# Mutations in a minibinder against a Streptomyces zinc finger protein

The target was a zinc finger domain-containing protein from Streptomyces.

Target sequence: MLGSDDFKRVESHDCPMSTCAAPSGSPCRTGKNKVAIKYHTARFRLVPQLAKALSVPTPAVRKPGSAWTELPRPVSAGAEPVGHVRLG

Starting binder sequence: SEVAKLVDEGQDVNDQAFKATDKQKPKVAKKLEKVIKKLKKLKKKTKSKKDLKDIDDMIDDNETELDKLRNS

Structure prediction before any mutation:
């Protein structure tokens, strides 16, 4: 059960790797702008619960290997209404 | 740029390592060692703080994957 939610914990952080720079809410990307097959180590190491993890695979719901697009940001305290987000 | 190219090469090797079958692991481990060595060498002649961070992050990615291969 923990494995299926690990990606959400990682995605709560922006990717600190500047060649990826995926914002919070989005999976990591490759230099070819494809959804990475796993999250970058610098990103998932920001999650203390993943201190022992060697990798965090990108889940099928994020479609690893497909063209990367930014996903809607997670709603947080003080968030703007998201009515301008395109339907999906 | 030379840094962007090597980081991209490092990412490609990292992806190969992540997908590697048991039969592929020895070859990919050698590729990881080689690209890590190249990254460390490039780091020594790199002055940009942003480039140094990108190099360090890719080294960390690839050393983590190499450790995974050696422990599996």
């Amino acid at each position: 059960m923990l494995g299926s939610d690990d990606f959400k914990r990682v995605e709560s952080h922006d990717c600190p790797m500047s060649t990826c720079a995926a914002p919070s809410g989005s999976p990591c990307r490759t230099g070819k702008n494809k959804v990475a097959i796993k999250y970058h180590t610098a990103r998932f190491r920001l999650v203390p619960q993943l201190a022992k993890a060697l990798s965090v695979p990108t889940p099928a719901v994020r479609k690893p290997g497909s063209a990367w697009t930014e996903l809607p940001r997670p709603v947080s305290a003080g968030a703007e209404p998201v009515g301008h987000v395109r339907l999906g | 740029s030379e840094v962007a190219k090597l980081v991209d090469e490092g990412q490609d090797v990292n992806d190969q390592a992540f997908k590697a079958t048991d039969k592929q692991k020895p070859k990919v481990a050698k590729k990881l060692e080689k690209v890590i060595k190249k990254l460390k060498k490039l780091k020594k002649k790199t002055k940009s703080k942003k480039d140094l961070k990108d190099i360090d992050d890719m080294i960390d990615d690839n050393e983590t994957e190499l450790d995974k291969l050696r422990n599996s």

All structures and effects on binding were predicted computationally, and none was measured.

## Trial 1: Q11W

Q11W was evaluated, and the predicted effect was neutral. In binder helix 1, Q11 donated or accepted a hydrogen bond with target H40. Tryptophan instead lay against target T30, A36, K38 and H40, while binder K68 came near the like-charged target K38. The broader packing may have offset the lost bond and added repulsion. The starting design was retained.

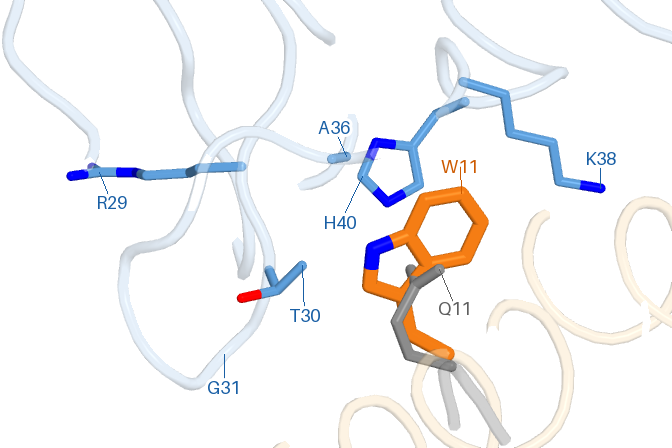
Q11W is shown near target T30, A36, K38 and H40, with the old side chain gray, the new one orange and target residues blue. Each close-up shows one of several predicted models, with close polar atoms joined by dashes; the text goes by what most predictions agree on, which may be fewer bonds.

## Trial 2: Q11F

Predicted affinity after Q11F was reduced. The variant could not be placed reliably on the target, leaving no contacts to compare. Phenylalanine lacks the polar group needed to replace glutamine's hydrogen bond to target H40, which may have contributed. The mutation was discarded.

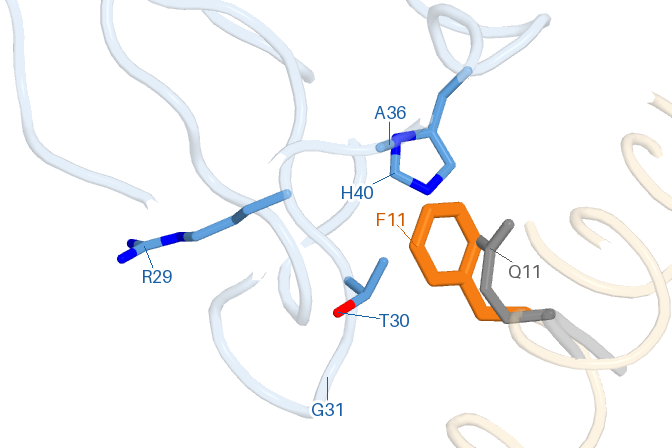
Q11F is shown near target T30, A36 and H40.

## Trial 3: D61E

The D61E variant was predicted to engage the target more strongly than the starting design. In binder helix 3, D61 hydrogen-bonded to the backbone and side chain of target T41. Glutamate kept both bonds, packed against target M17, H40 and T41, and formed a salt bridge with target K38. Binder D54 also gained contact with target T19. The extra methylene may have eased an awkward placement of the carboxylate. This became the best design so far.

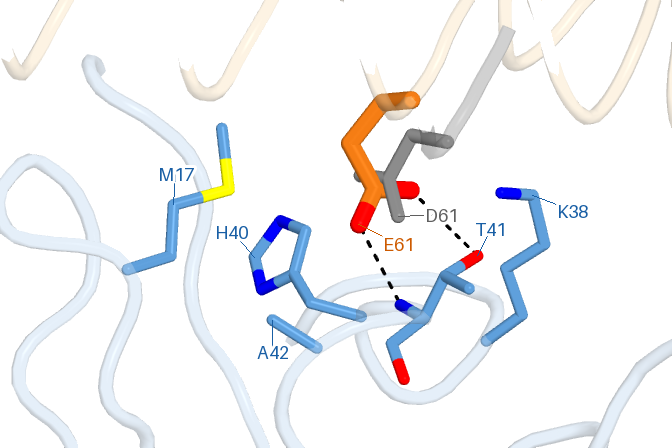
D61E is shown near target M17, K38, H40 and T41.

## Trial 4: K53H

K53H was evaluated, and the prediction was a loss. K53, in binder helix 3, hydrogen-bonded to the backbone of target P16, whereas histidine made no persistent contact. The shorter, stiffer side chain probably could not span the gap. Lysine was retained.

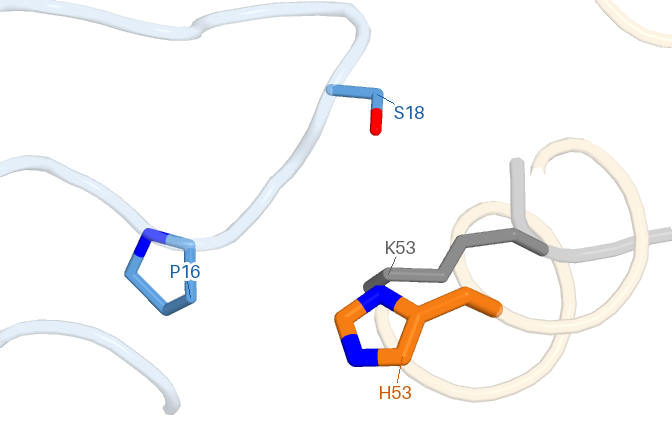
K53H is shown near target P16 and S18.

## Trial 5: Q11F/D57E

Predicted affinity after Q11F/D57E was reduced. Beforehand, binder Q11 bonded to target H40, and binder D57 in helix 3 rested against target M17. The modelled position of the variant was too uncertain to interpret. Q11F had already been unfavorable alone, but the contribution of D57E could not be separated. Neither mutation was kept.

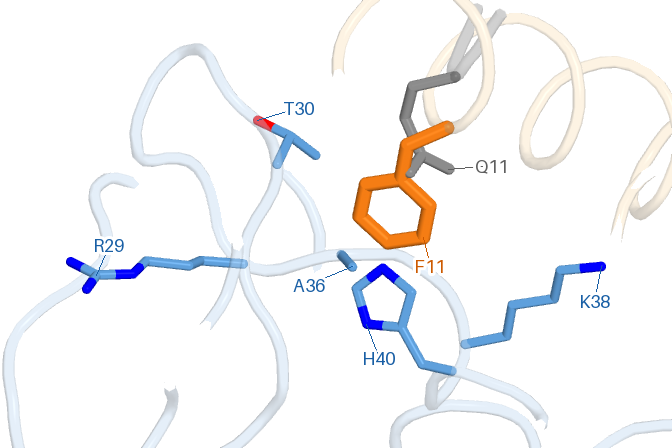
Q11F is shown near target R29, T30, A36, K38 and H40.

## Trial 6: D15W

The D15W variant was predicted to engage the target far less strongly than the best design so far. D15, in binder helix 1, lay against target I37. Although a hydrophobic neighbor might seem to suit tryptophan, no dependable binding arrangement emerged. The indole may have been too bulky, but there were no contacts to confirm this. Aspartate was retained.

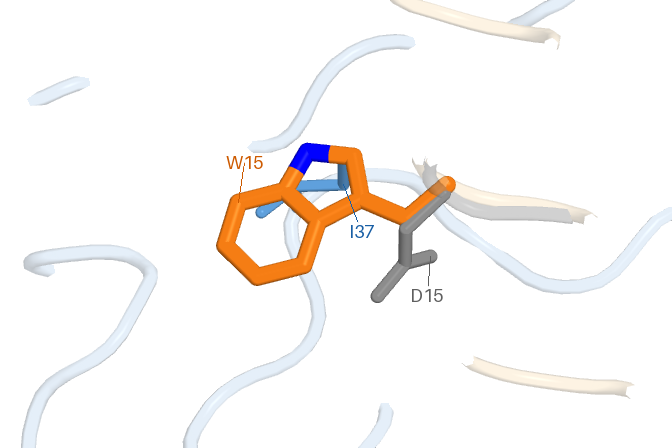
D15W is shown near target I37, with the variant overlaid on the earlier design's pose.

## Trial 7: N14D/D57Y

N14D/D57Y was evaluated, and the prediction was a large gain. In binder helix 1, D14 replaced asparagine's hydrogen bond to target K38 with a salt bridge. In helix 3, Y57 covered target P16, M17 and A42, where aspartate had touched only M17. Charge pairing and aromatic packing on a nonpolar patch were both plausible benefits, and this trial did not separate them.

Elsewhere, binder V7, D8 and K50 gained contacts with target T19, G31 and S18, respectively. Binder K53 lost its bond to target P16, and binder D54 lost a bond to target S18 and contact with T19. Both mutations were carried forward with D61E.

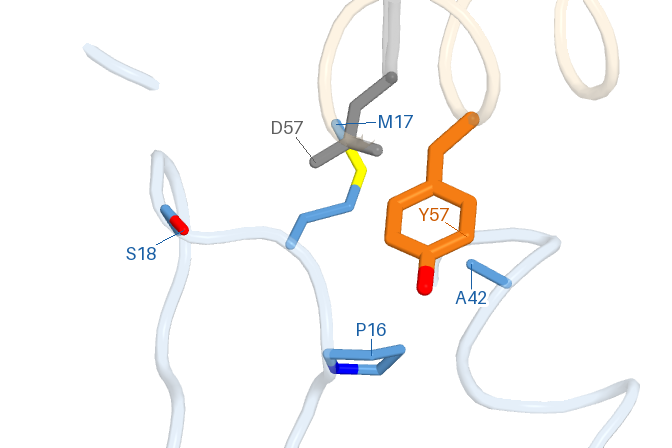
D57Y is shown near target P16, M17, S18 and A42.

## Trial 8: Q11W

Predicted affinity after Q11W was greatly reduced in this background. Binder Q11 now touched target T30 besides bonding to H40. Tryptophan gave up both interactions and settled against target M17 and H40. Binder E61 lost its packing with target H40, though it gained a bond to T41. The ring may have crowded the area around the histidine. Glutamine was retained.

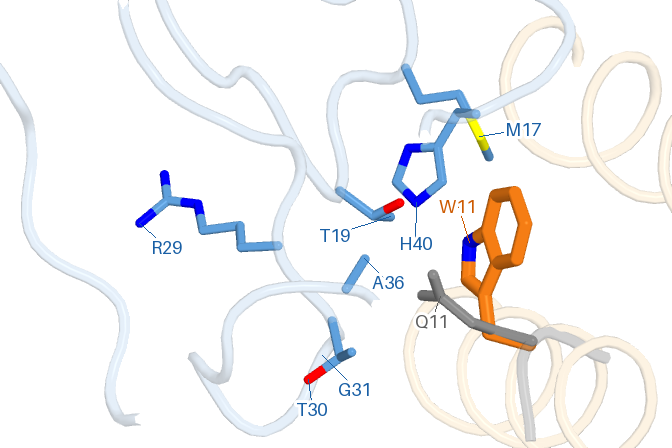
Q11W is shown near target M17, T30 and H40.

## Trial 9: D15N

The D15N variant was predicted to engage the target less strongly than the best design so far. Asparagine preserved the contact with target I37, but binder V7, D8 and Q11 lost contacts with target T19, G31 and T30, respectively. Removing a negative charge facing a lysine-rich target loop may have shifted helix 1 in this background. The mutation was discarded.

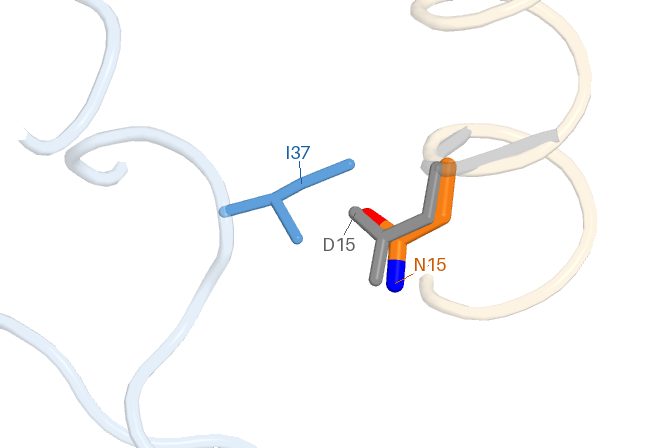
D15N is shown near target I37.

## Trial 10: E61S

E61S was evaluated, and the predicted effect was neutral. Binder E61 paired with target K38, packed against H40 and T41, and bonded to the T41 backbone. Serine made only a hydrogen bond to target T41. Bonding to that threonine was common to all three residues tried here, and the salt bridge appeared dispensable, perhaps because binder D14 also paired with target K38. Glutamate was retained.

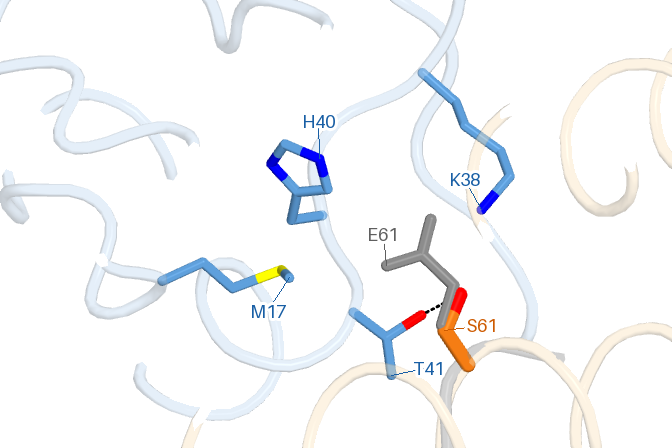
E61S is shown near target K38, H40 and T41.

## Trial 11: D60W

Predicted affinity after D60W was reduced. D60, in binder helix 3, formed a salt bridge with target R45. Tryptophan instead lay across target T41, A42 and R45. Binder T64 lost its hydrogen bond to that arginine, and binder E61 lost packing with target T41. The added surface apparently did not compensate for two polar interactions with the arginine. The mutation was discarded.

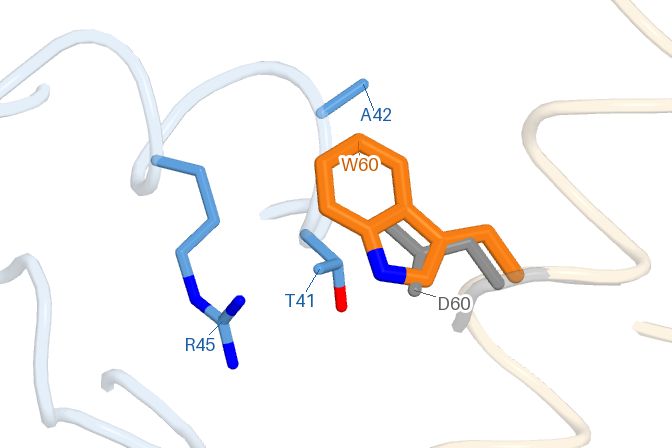
D60W is shown near target T41, A42 and R45.

## Trial 12: E65Q

The E65Q variant was predicted to engage the target more strongly than the best design so far. E65, in binder helix 3, formed a salt bridge with target K38. Glutamine only grazed that lysine, and binder D15 gained a salt bridge to it instead. With binder D14 and E61 already paired there, removing one carboxylate may have relieved repulsion among the acids. E65Q was carried forward.

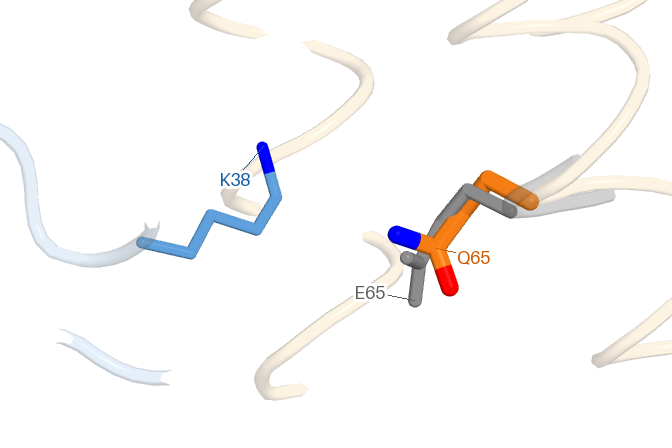
E65Q is shown near target K38.

## Trial 13: Q11W

Q11W was evaluated in the design carrying Q65, and the prediction was a large loss. Binder Q11 packed against target T30 and H40 and bonded to H40, whereas tryptophan only rested against target M17 and H40. Binder D15, F18 and T64 lost interactions with target K38, S55 and R45, respectively. New hydrogen bonds from binder D8, D54 and E61 apparently did not make up for this disturbance. Glutamine was retained.

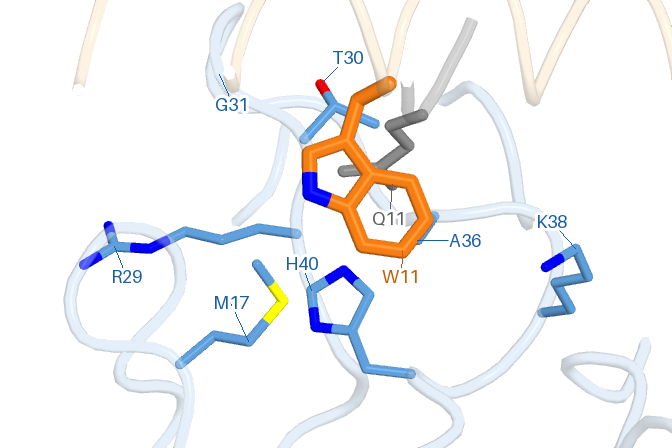
Q11W is shown near target M17, T30, K38 and H40.

## Trial 14: Q11W/K19Q

Predicted affinity after Q11W/K19Q was greatly reduced. In binder helix 1, Q19 touched target I37 as lysine had. Binder W11 contacted target T30, A36, K38 and H40 but lacked glutamine's hydrogen bond. Binder F18 lost contact with target S55, and binder E61 exchanged packing with target H40 for a bond to T41. The same tryptophan contacts had been neutral in trial 1, so they alone did not explain the loss. Neither mutation was kept.

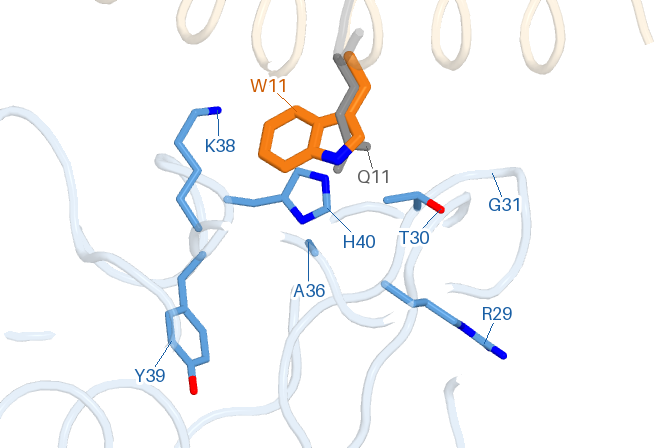
Q11W is shown near target T30, A36, K38 and H40.

## Trial 15: Y57E

The Y57E variant was predicted to engage the target far less strongly than the best design so far. Glutamate still touched target M17 and A42 but no longer reached P16. Binder Q11 lost packing with target T30 and H40, and binder D15 lost its salt bridge, although binder D54 and E61 gained hydrogen bonds. This nonpolar patch appeared to prefer an aromatic ring to a carboxylate, suggesting that tyrosine contributed to the gain in trial 7. Tyrosine was retained.

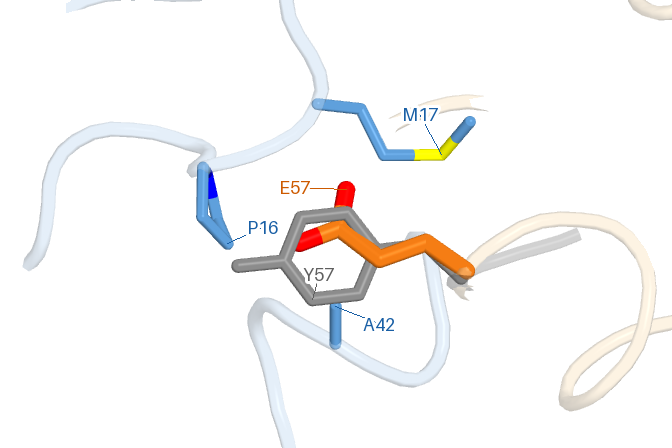
Y57E is shown near target P16, M17 and A42.

## Trial 16: M58Y

M58Y was evaluated, and the prediction was a large loss. M58, in binder helix 3, made only marginal contact with target M17. Tyrosine packed against that residue and bonded to target T19, and binder D54 gained a bond to target S18. However, binder V7 and Q11 lost packing with target T19 and H40, respectively, and binder D8 lost a salt bridge with target K32. The ring may have gained its contacts by displacing helix 1. Methionine was retained.

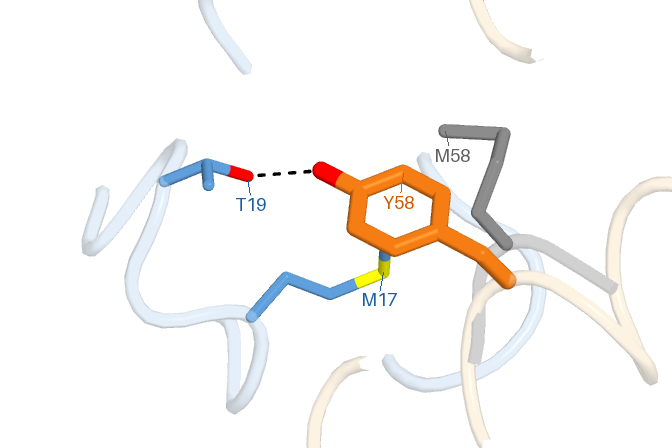
M58Y is shown near target M17 and T19.

## Trial 17: Q11W/D15N

Predicted affinity after Q11W/D15N was essentially unchanged. Binder W11 hydrogen-bonded to target H40, as glutamine had, and to the R29 backbone, while packing against target A36, K38, Y39 and H40. Binder N15 still touched target I37 but lost the salt bridge to K38. Binder E61 and K68 gained hydrogen bonds, while E61 lost packing with target H40 and binder D8 lost its interactions with target G31 and K32.

Compared with trial 13, D15N cancelled the penalty of Q11W, despite being unfavorable alone in trial 9. It may have let helix 1 settle where the indole could form hydrogen bonds. Neither mutation was carried forward.

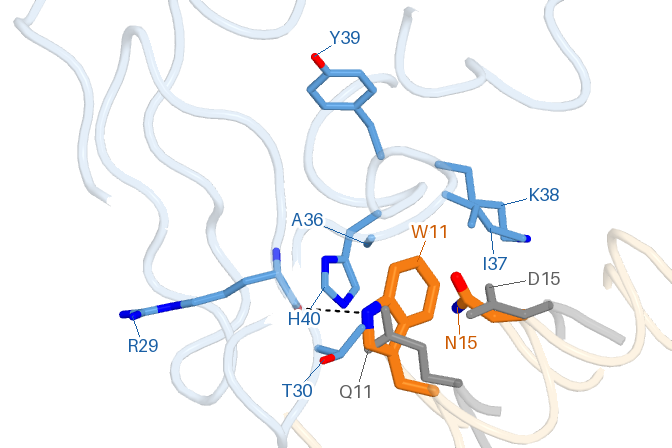
Q11W/D15N is shown near target R29, A36, I37, K38, Y39 and H40.

## Final design

The best design overall carried N14D/D57Y/D61E/E65Q. It was predicted to bind far more strongly than the starting design, and its interface was modelled with confidence.

Final binder sequence: SEVAKLVDEGQDVDDQAFKATDKQKPKVAKKLEKVIKKLKKLKKKTKSKKDLKDIDYMIDENETQLDKLRNS

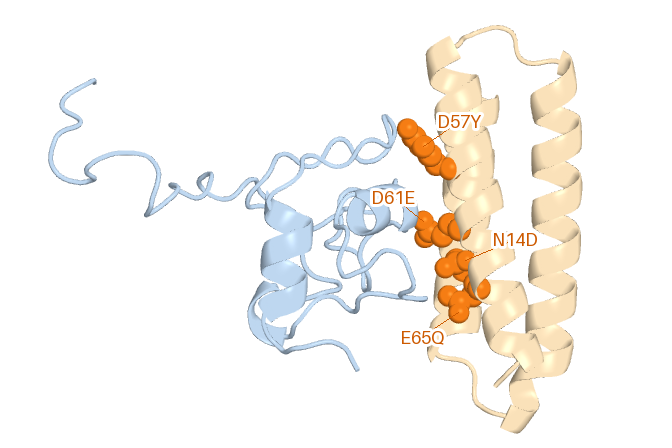
The final complex is shown with the target pale blue, the binder pale orange and side chains that differ from the start as orange spheres.

## What the target wants from a binder

The predictions favored aromatic packing beside a network of polar contacts. On binder helix 3, this meant tyrosine at 57 over target P16, M17 and A42, and an acid at 60 holding target R45 together with binder T64. Position 61 hydrogen-bonded to target T41, with glutamate preferred to aspartate and serine later comparable to glutamate. Neutral glutamine was preferred at 65, suggesting a limit to the useful number of acids around target K38.

On binder helix 1, the predictions favored glutamine at 11, bonded to target H40, and aspartates at 14 and 15, paired with target K38, although N14D was never tested alone. Binder V7, D8 and F18 supplied further contacts but were not varied.

The predictions argued against bulky aromatics at binder positions 15, 58 and 60, phenylalanine at 11, histidine at 53 and an acid at 57. Tryptophan at 11 depended on its background and at best broke even. Larger side chains often added local contacts while costing others elsewhere, so extra contact alone was a poor guide to predicted affinity.